The target is a CENP-V/GFA domain-containing protein.

Target sequence: MLTGTCHCGAAHWMLEGDPGPVTACNCTLCRRYGTLWAYDYVDERIRVSGPMGSYTRAGQEDPSLEILFCPRCACVLGWRGLRASASGRRRMAVNVRLAPPEAVADLPIDHFDGLDTYDDLPRDGRCVRDMWF

Starting minibinder sequence: GYTVSDVLDVLDAAMNDPEIEENAEYYEAQLRERVANLEASKKEAARLRDILWDFHPMDEVDKRLLRIIKEALDAWEAANQ

The two are predicted to dock like this:
């Protein structure tokens, strides 16, 4: 069981099982937050609790996801899919920067080009600890 | 022809299929057919591109499906200048 907590302590996420490699995405939204994503589905391996603010990409009339953040301290908890299939599954990610550093330090990084190619750049051997600075 | 909604239906089906890796070639083929025969206004194509940018892939199949749409939209926009 992995947990992430915002700086003020009000908002949390929990992730059951192996978070796997985490994604660093270079799109205009993700690079501004500097987030490191671990993925799953709403109410499967991921649960969230506490107060949540929501941000959707400005200028979109039909957004597909929302950024979840603590409205008190502004920490980004994750993103949550707004498009539910007929089966009801919705995609979700949690920001592993909110987990205890020692719990996530050795997770490998997938460097995803979400800006242009929608493909992974080659791994360069960096792990989460290497993205602290 | 196919609409933007038809394209999104394939994406939704694939991304909620627990056997997506086993069915990947099927979904890729379905998606290629829809985007190749897409009948959309400039506004509808722009909407699909916005959804594409907002759609965060979780795995390699997801990334391939999004690349198929991205490449088709690039070609469509070039042809409809």
């Amino acid at each position: 069981m992995l947990t992430g907590t915002c700086h003020c302590g009000a908002a949390h996420w929990m992730l059951e099982g192996d978070p796997g490699p985490v994604t660093a995405c270079n799109c205009t939204l993700c690079r501004r937050y500097g987030t490191l994503w671990a993925y799953d589905y709403v109410d499967e391996r991921i649960r969230v609790s506490g107060p949540m603010g929501s941000y959707t990409r400005a200028g979109q009339e039909d957004p597909s996801l929302e950024i979840l953040f603590c409205p008190r301290c502004a920490c980004v908890l994750g993103w949550r899919g707004l498009r539910a299939s007929a089966s009801g599954r919705r995609r979700m990610a949690v920001n592993v920067r909110l987990a205890p550093p020692e719990a996530v330090a050795d997770l490998p990084i997938d460097h995803f080009d979400g800006l242009d190619t929608y493909d992974d750049l080659p791994r360069d051997g960096r792990c989460v600890r290497d993205m602290w600075f | 022809g196919y609409t933007v909604s038809d394209v999104l239906d394939v994406l939704d089906a694939a991304m909620n299929d627990p056997e997506i890796e086993e069915n990947a070639e099927y979904y890729e083929a379905q998606l290629r057919e829809r985007v190749a025969n897409l009948e959309a206004s400039k506004k509808e194509a722009a909407r699909l591109r916005d959804i594409l940018w907002d759609f965060h892939p979780m795995d390699e199949v997801d990334k391939r499906l999004l690349r198929i749409i991205k490449e088709a939209l690039d070609a469509w926009e070039a042809a409809n200048q």

Every structure and effect on binding below is a prediction model's presumably sensible guess, and none has been measured.

## Mutant 1: helix 1

What does L8M+D12L do to the starting design, our first incumbent?

Result: The mutant is expected to bind about as well, so the incumbent stays. Met8 rests against target Arg83 as Leu8 did, and Leu12 now joins it, where Asp12 only grazed that residue. Elsewhere, binder Asp54 gains contact with target Pro63, while binder Arg47 loses its salt bridge to target Asp62, so gains and losses may cancel.

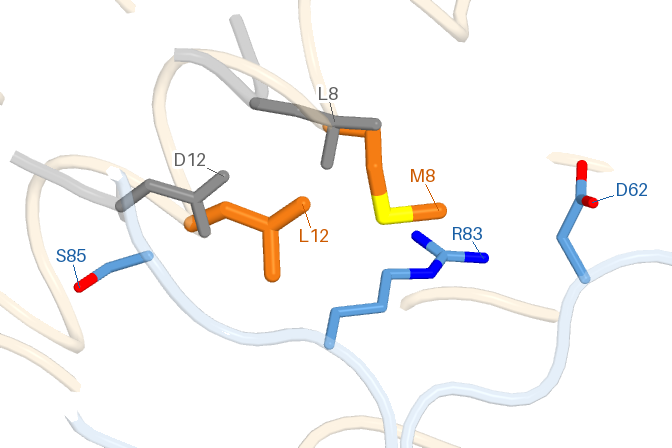
L8M+D12L, with old side chains in gray, new ones in orange, and target Asp62, Arg83 and Ser85 in blue. In every panel, a dashed line is a polar contact in that particular model; the discussion ignores those that don't recur across predictions.

## Mutant 2: positions 67 and 70

How does helix 4 respond to R67M+K70R?

Result: A far weaker binder is expected. In the incumbent, Arg67 lies against target Tyr118, hydrogen bonds to its backbone and forms a salt bridge with target Asp119, while Lys70 pairs with target Asp116. The mutant cannot be placed reliably on the target. Arg70 keeps its positive charge, making the neutral Met67 the likelier cause, though neither mutation is tested alone.

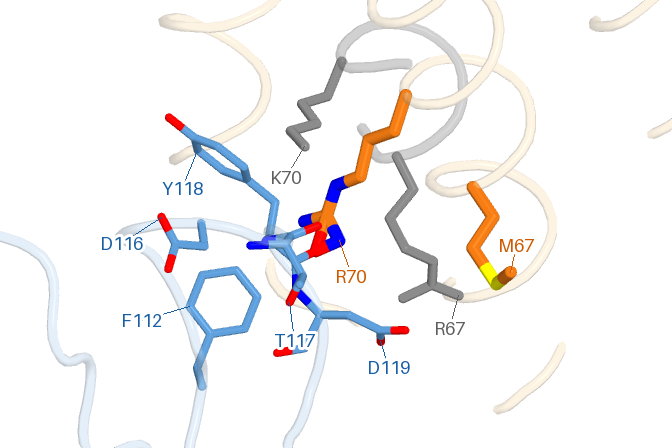
R67M+K70R beside target Asp116, Tyr118 and Asp119.

## Mutant 3: two threonines

What happens with D54T+K63T, in helices 3 and 4?

Result: This is expected to be a much weaker binder. The incumbent's Asp54 forms a salt bridge with target Arg57 and hydrogen bonds with target Ser64 and Leu65. Its Lys63 touches target Phe112 and pairs with target Asp120. Short, neutral threonine can form neither salt bridge, which may be why no convincing complex emerges.

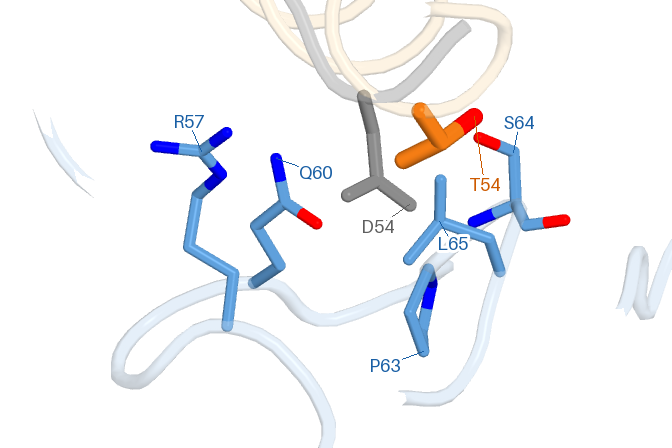
D54T laid onto the incumbent's pose, near target Arg57, Gln60, Ser64 and Leu65.

## Mutant 4: positions 55 and 60

Where does F55V+E60P leave the design?

Result: It is expected to be a far weaker binder, with no dependable bound arrangement. Phe55, in the loop between binder helices 3 and 4, leans on target Arg83, and valine has less reach. Removing binder Glu60 could ease repulsion from target Asp119 and Asp120, but proline also constrains the backbone of helix 4. Either mutation could be responsible.

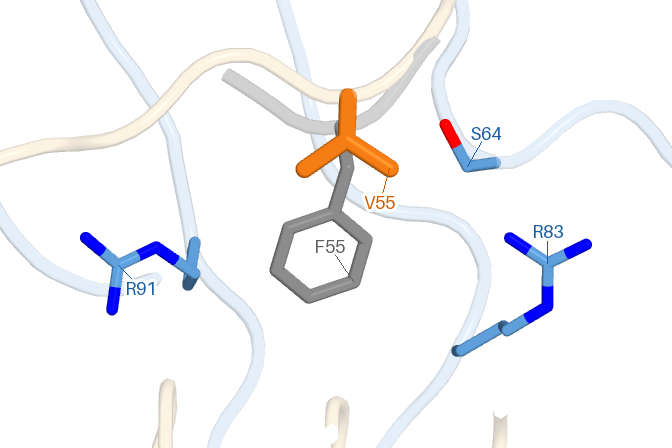
F55V with target Ser64, Arg83 and Arg91.

## Mutant 5: positions 56 and 63

What comes of H56L+K63I, which puts aliphatic side chains in that loop and helix 4?

Result: The expectation is a much weaker binder, whose position on the target is uncertain. Binder His56 nestles among target Cys30, Leu65 and Trp79, with its backbone hydrogen bonded to target Arg91. Leucine may fit this site less well than a flat ring, and Ile63 cannot replace lysine's salt bridge to target Asp120.

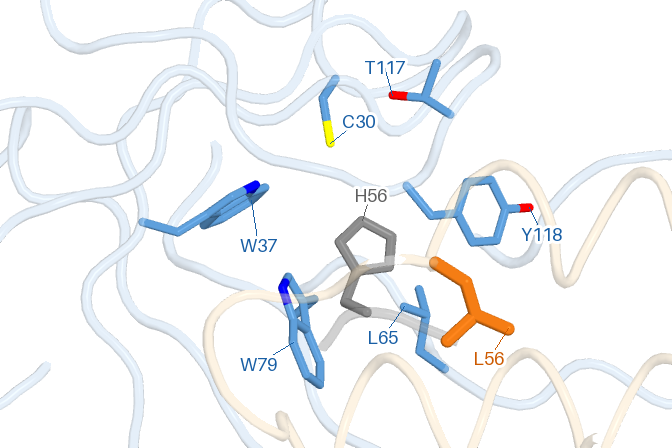
H56L laid onto the incumbent's pose, among target Cys30, Trp37, Leu65 and Trp79.

## Mutant 6: positions 50 and 55

How does D50Q+F55Y, in helix 3 and the following loop, compare?

Result: The mutant is expected to be a stronger binder and becomes the incumbent. Gln50 keeps the backbone hydrogen bond to target Gln60. Tyr55 gives up phenylalanine's contact with target Arg83 and only brushes target Ser64 and Arg91, while binder Ile51 now meets target Asp62. These contacts do not clearly explain the gain, though shedding a negative charge near target Glu61 and Asp62 may help.

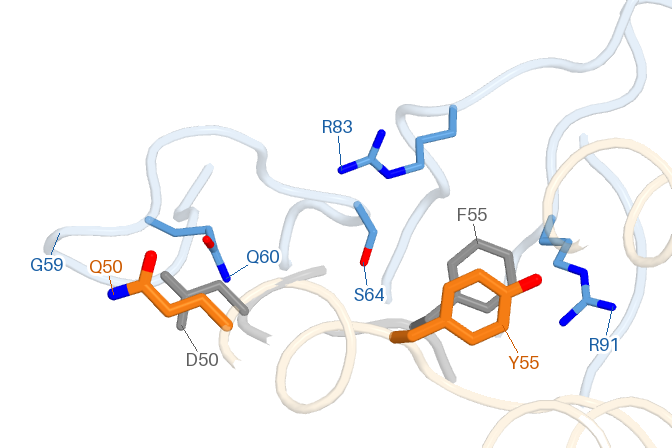
D50Q+F55Y with target Gln60, Ser64, Arg83 and Arg91.

## Mutant 7: positions 55 and 67

What is the effect of Y55Q+R67H on this incumbent?

Result: A much weaker binder is expected, and its docking is unresolved. Gln55 removes an aromatic ring that made only light contact. His67 is shorter than arginine and mostly neutral, so it probably cannot maintain the links to target Tyr118 and Asp119. That reading fits mutant 2, although both cases involve a second mutation.

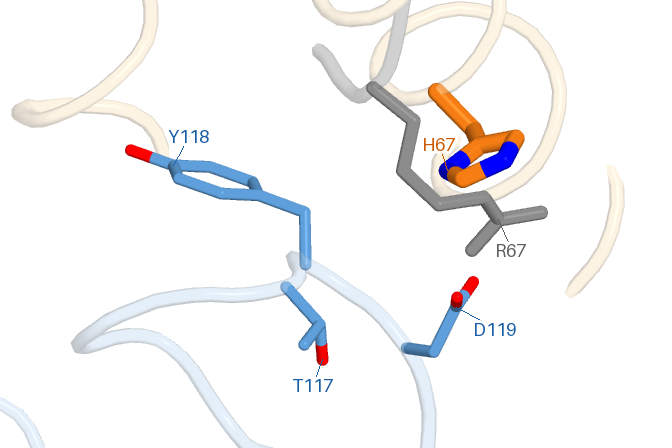
R67H next to target Thr117, Tyr118 and Asp119.

## Mutant 8: positions 57 and 58

How does the loop before helix 4 take P57D+M58I?

Result: This pair is expected to make a far weaker binder, with no trustworthy placement. Binder Pro57 sits against target Phe112, and Met58 reaches target Tyr39, Asp40, Tyr41 and Arg91. Aspartate would put a charge beside an aromatic ring, and branched isoleucine may be unable to follow methionine's long, flexible path.

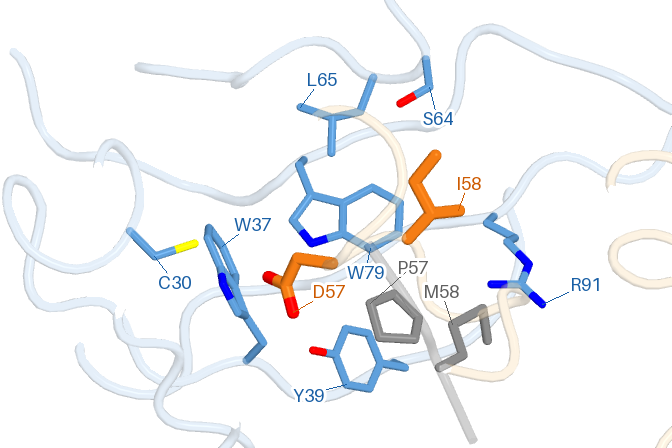
P57D+M58I laid onto the incumbent's pose, with target Trp37, Tyr39, Trp79 and Arg91.

## Mutant 9: positions 50 and 51

What does Q50L+I51Y do in helix 3?

Result: The design is expected to be a weaker binder. Leu50 retains the backbone hydrogen bond to target Gln60. Tyr51 trades isoleucine's contact with target Asp62 for contact with target Ser64 and a hydrogen bond to target Arg83. Binder Arg47 also loses its salt bridge to that aspartate, so the new interactions may not repay those they displace.

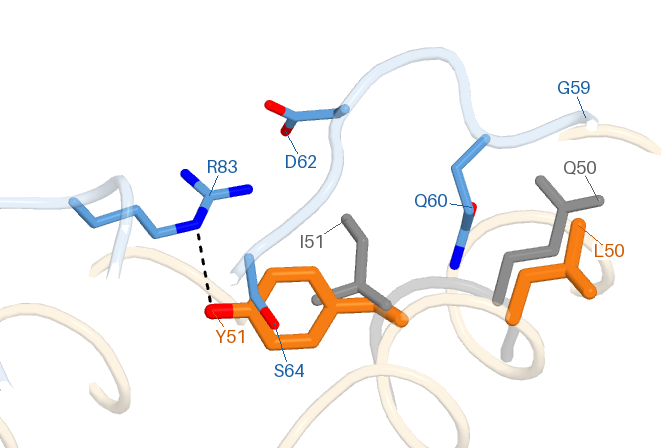
Q50L+I51Y near target Gln60, Asp62, Ser64 and Arg83.

## Mutant 10: positions 47 and 54

Staying in helix 3, how does R47I+D54T fare?

Result: It is expected to be a far weaker binder, and no reliable complex is predicted. The mutations remove the charges that link binder Arg47 to target Asp62 and binder Asp54 to target Arg57. Mutant 1 loses the first bridge with little net effect, which casts more suspicion on D54T.

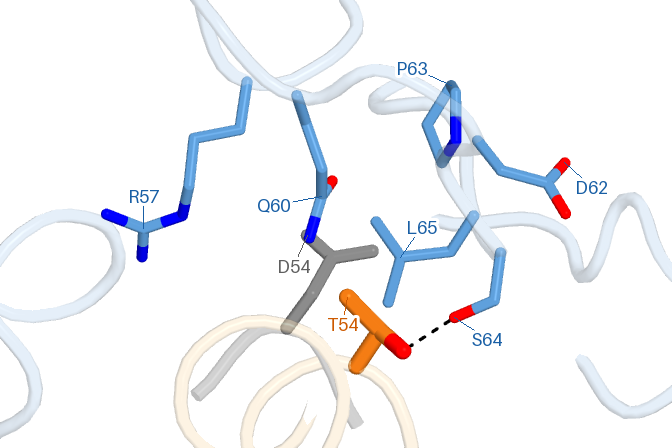
D54T facing target Arg57, Gln60, Asp62 and Ser64.

## Mutant 11: glycine and histidine

What follows from the loop mutations P57G+M58H?

Result: The mutant is expected to be a much weaker binder, without a well-defined position on the target. Glycine removes the proline ring that meets target Phe112 and probably loosens the loop. Histidine is stiffer and more polar than methionine, and may sit poorly beside target Tyr39 and Tyr41.

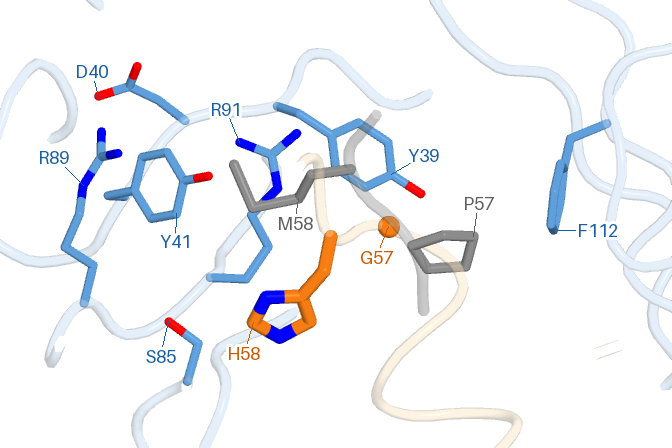
P57G+M58H with target Tyr39, Tyr41, Arg91 and Phe112.

## Mutant 12: two isoleucines

What about R47I+D54I in helix 3?

Result: A far weaker binder is expected, again with uncertain docking. Neither isoleucine can form a salt bridge, and the side chain of Ile54 cannot hydrogen bond to target Ser64. Every replacement of binder Asp54 so far fares badly, suggesting that its carboxylate matters, though it never changes alone.

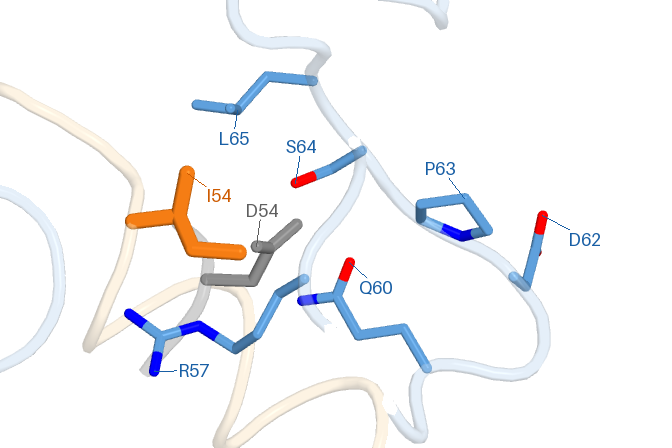
D54I beside target Arg57, Gln60 and Ser64.

## Mutant 13: positions 20 and 53

How does I20K+W53Q, in helices 2 and 3, change things?

Result: This is expected to be a far stronger binder, and it takes over as incumbent. Lys20 hydrogen bonds to target Tyr41, where Ile20 had no consistent contact. Gln53 preserves tryptophan's backbone hydrogen bond to target Arg57 with much less bulk.

Nearby, binder Tyr55 settles against target Ser64 and hydrogen bonds to target Arg83. Binder Arg47 switches its salt bridge from target Asp62 to Glu61, while binder Met15 and Ile51 lose touch with target Arg83 and Asp62, respectively. The gain could come from the lysine, from this resettling, or both.

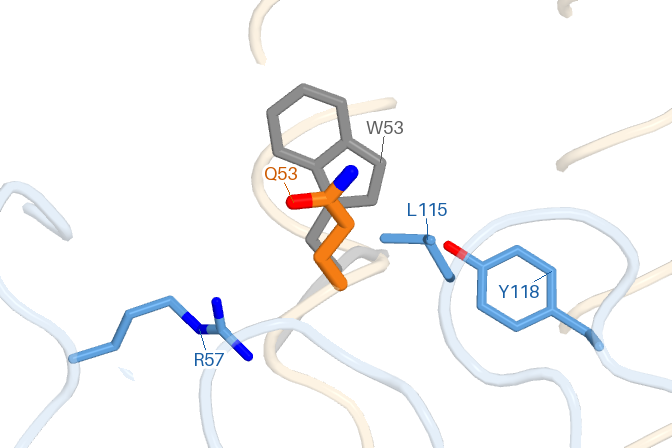
W53Q with target Arg57, Leu115 and Tyr118.

## Mutant 14: lysine and valine

What does helix 3 make of Q50K+I51V?

Result: A stronger binder is expected, so both mutations join the incumbent. Lys50 keeps the backbone hydrogen bond to target Gln60, and Val51 contacts target Asp62, whereas Ile51 only skimmed Gln60. That aspartate also gains contact with binder Leu8 and reclaims binder Arg47 from target Glu61. Binder Leu52 meets target Tyr118, though binder Tyr55 no longer rests on target Arg83. A positive charge with a small neighbor plausibly suits this acidic target loop.

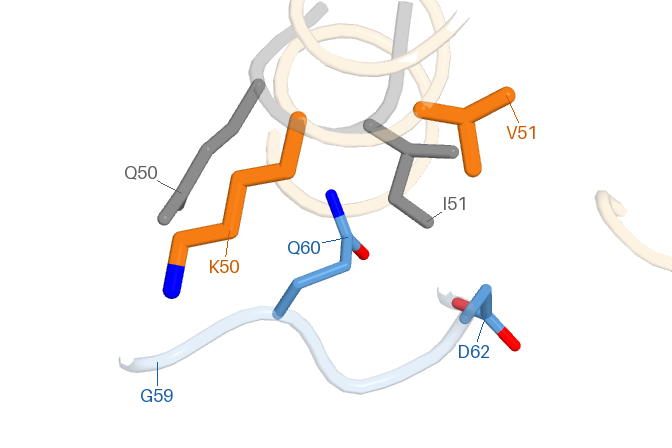
Q50K+I51V alongside target Gly59, Gln60 and Asp62.

## Mutant 15: positions 18 and 53

What happens when P18D+Q53W alters the loop after helix 1 and returns tryptophan to helix 3?

Result: The mutant is expected to be a weaker binder. Pro18 lies against target Ser87 and Arg89, but Asp18 scarcely reaches the latter. Binder Asn16 loses its links to target Ser85 and Ser87, and binder Leu8 leaves target Asp62. Trp53 finds target Thr28 and Leu115, but lacks Gln53's backbone hydrogen bond to target Arg57. Both sites may contribute to the decline.

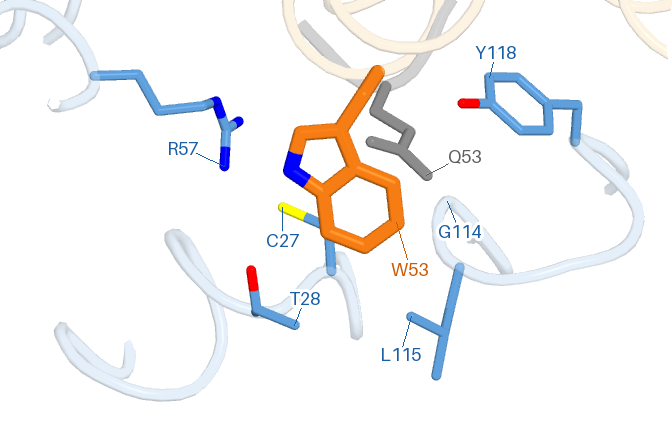
Q53W near target Thr28, Arg57 and Leu115.

## Mutant 16: positions 12 and 58

How does D12E+M58Y play out in helix 1 and the loop before helix 4?

Result: It is expected to be a far weaker binder. Glu12 keeps the salt bridge to target Arg83 and adds packing there. Tyr58 still touches target Tyr39, Asp40 and Tyr41, but loses methionine's contacts with target Trp79 and Arg91. The binder's own Asp62 also loses its salt bridge to Arg91. These losses point toward a poor fit for the rigid ring, without isolating it.

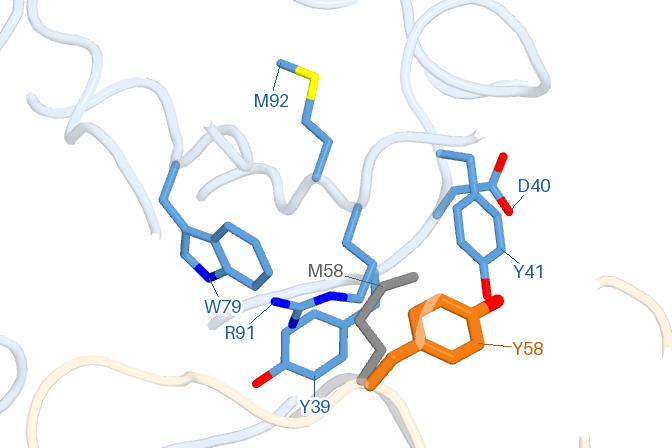
M58Y among target Tyr39, Tyr41, Trp79 and Arg91.

## Mutant 17: two tyrosines

What does N16Y+V51Y bring to helices 1 and 3?

Result: A much weaker binder is expected. Tyr16 spreads across target Arg83, Ala84, Ser85 and Arg89, exchanging a hydrogen bond to target Ser87 for one to the Arg83 backbone. Tyr51 contacts target Ser64 instead of Asp62. Binder Leu8, Lys50 and Tyr55 lose their respective links to target Asp62, Gln60 and Ser64. The larger rings may crowd out their neighbors, consistent with Tyr51 in mutant 9.

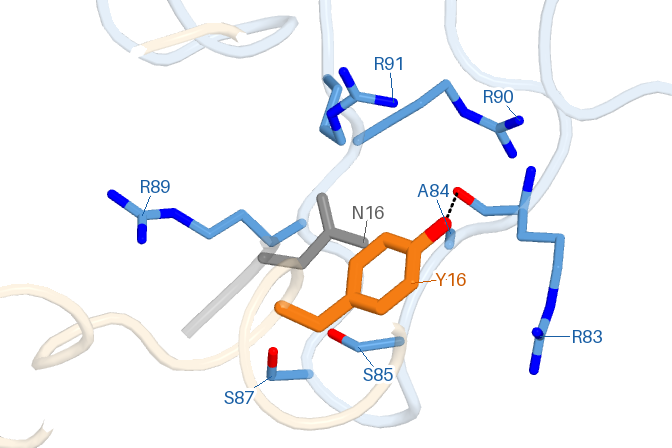
N16Y with target Arg83, Ala84, Ser85, Ser87 and Arg89.

## The overall best

Mutant 14 ranks highest. It differs from the start by I20K+D50K+I51V+W53Q+F55Y and is expected to be a far stronger binder, with a confidently predicted interface.

Final sequence: GYTVSDVLDVLDAAMNDPEKEENAEYYEAQLRERVANLEASKKEAARLRKVLQDYHPMDEVDKRLLRIIKEALDAWEAANQ

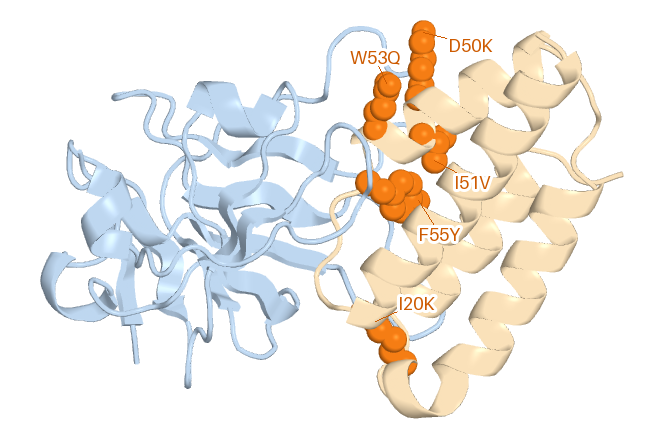
The whole final complex, with the target in pale blue, the binder in pale orange and side chains that differ from the start as orange spheres.

## What this target wants

The predictions favor an interface centered on the end of binder helix 3 and the following loop, although paired mutations make each position's role an inference. Binder Asp54 supplies a carboxylate for target Arg57 and Ser64, and position 55 does best with an aromatic ring. Binder His56 fits against target Cys30, Leu65 and Trp79, Pro57 meets target Phe112, and flexible Met58 reaches from target Tyr39 to Trp79 and Arg91.

Around this center, the predictions favor complementary charges: binder Lys63 and Arg67 for target Asp120 and Asp119, binder Asp12 and Asp62 for target Arg83 and Arg91, and binder Arg47 and Lys50 near the target's acidic Glu61 and Asp62. The best design also has a small hydrophobic residue at 51, glutamine at 53, Lys20 to reach target Tyr41, and Asn16 and Pro18 along the target loop around Ser87.

The changes to avoid, on these predictions, are neutralizing binder Asp54, Lys63 or Arg67, replacing binder residues 56 to 58, and adding bulky rings at binder positions 16, 51 or 53, where new contacts tend to come at the expense of existing ones.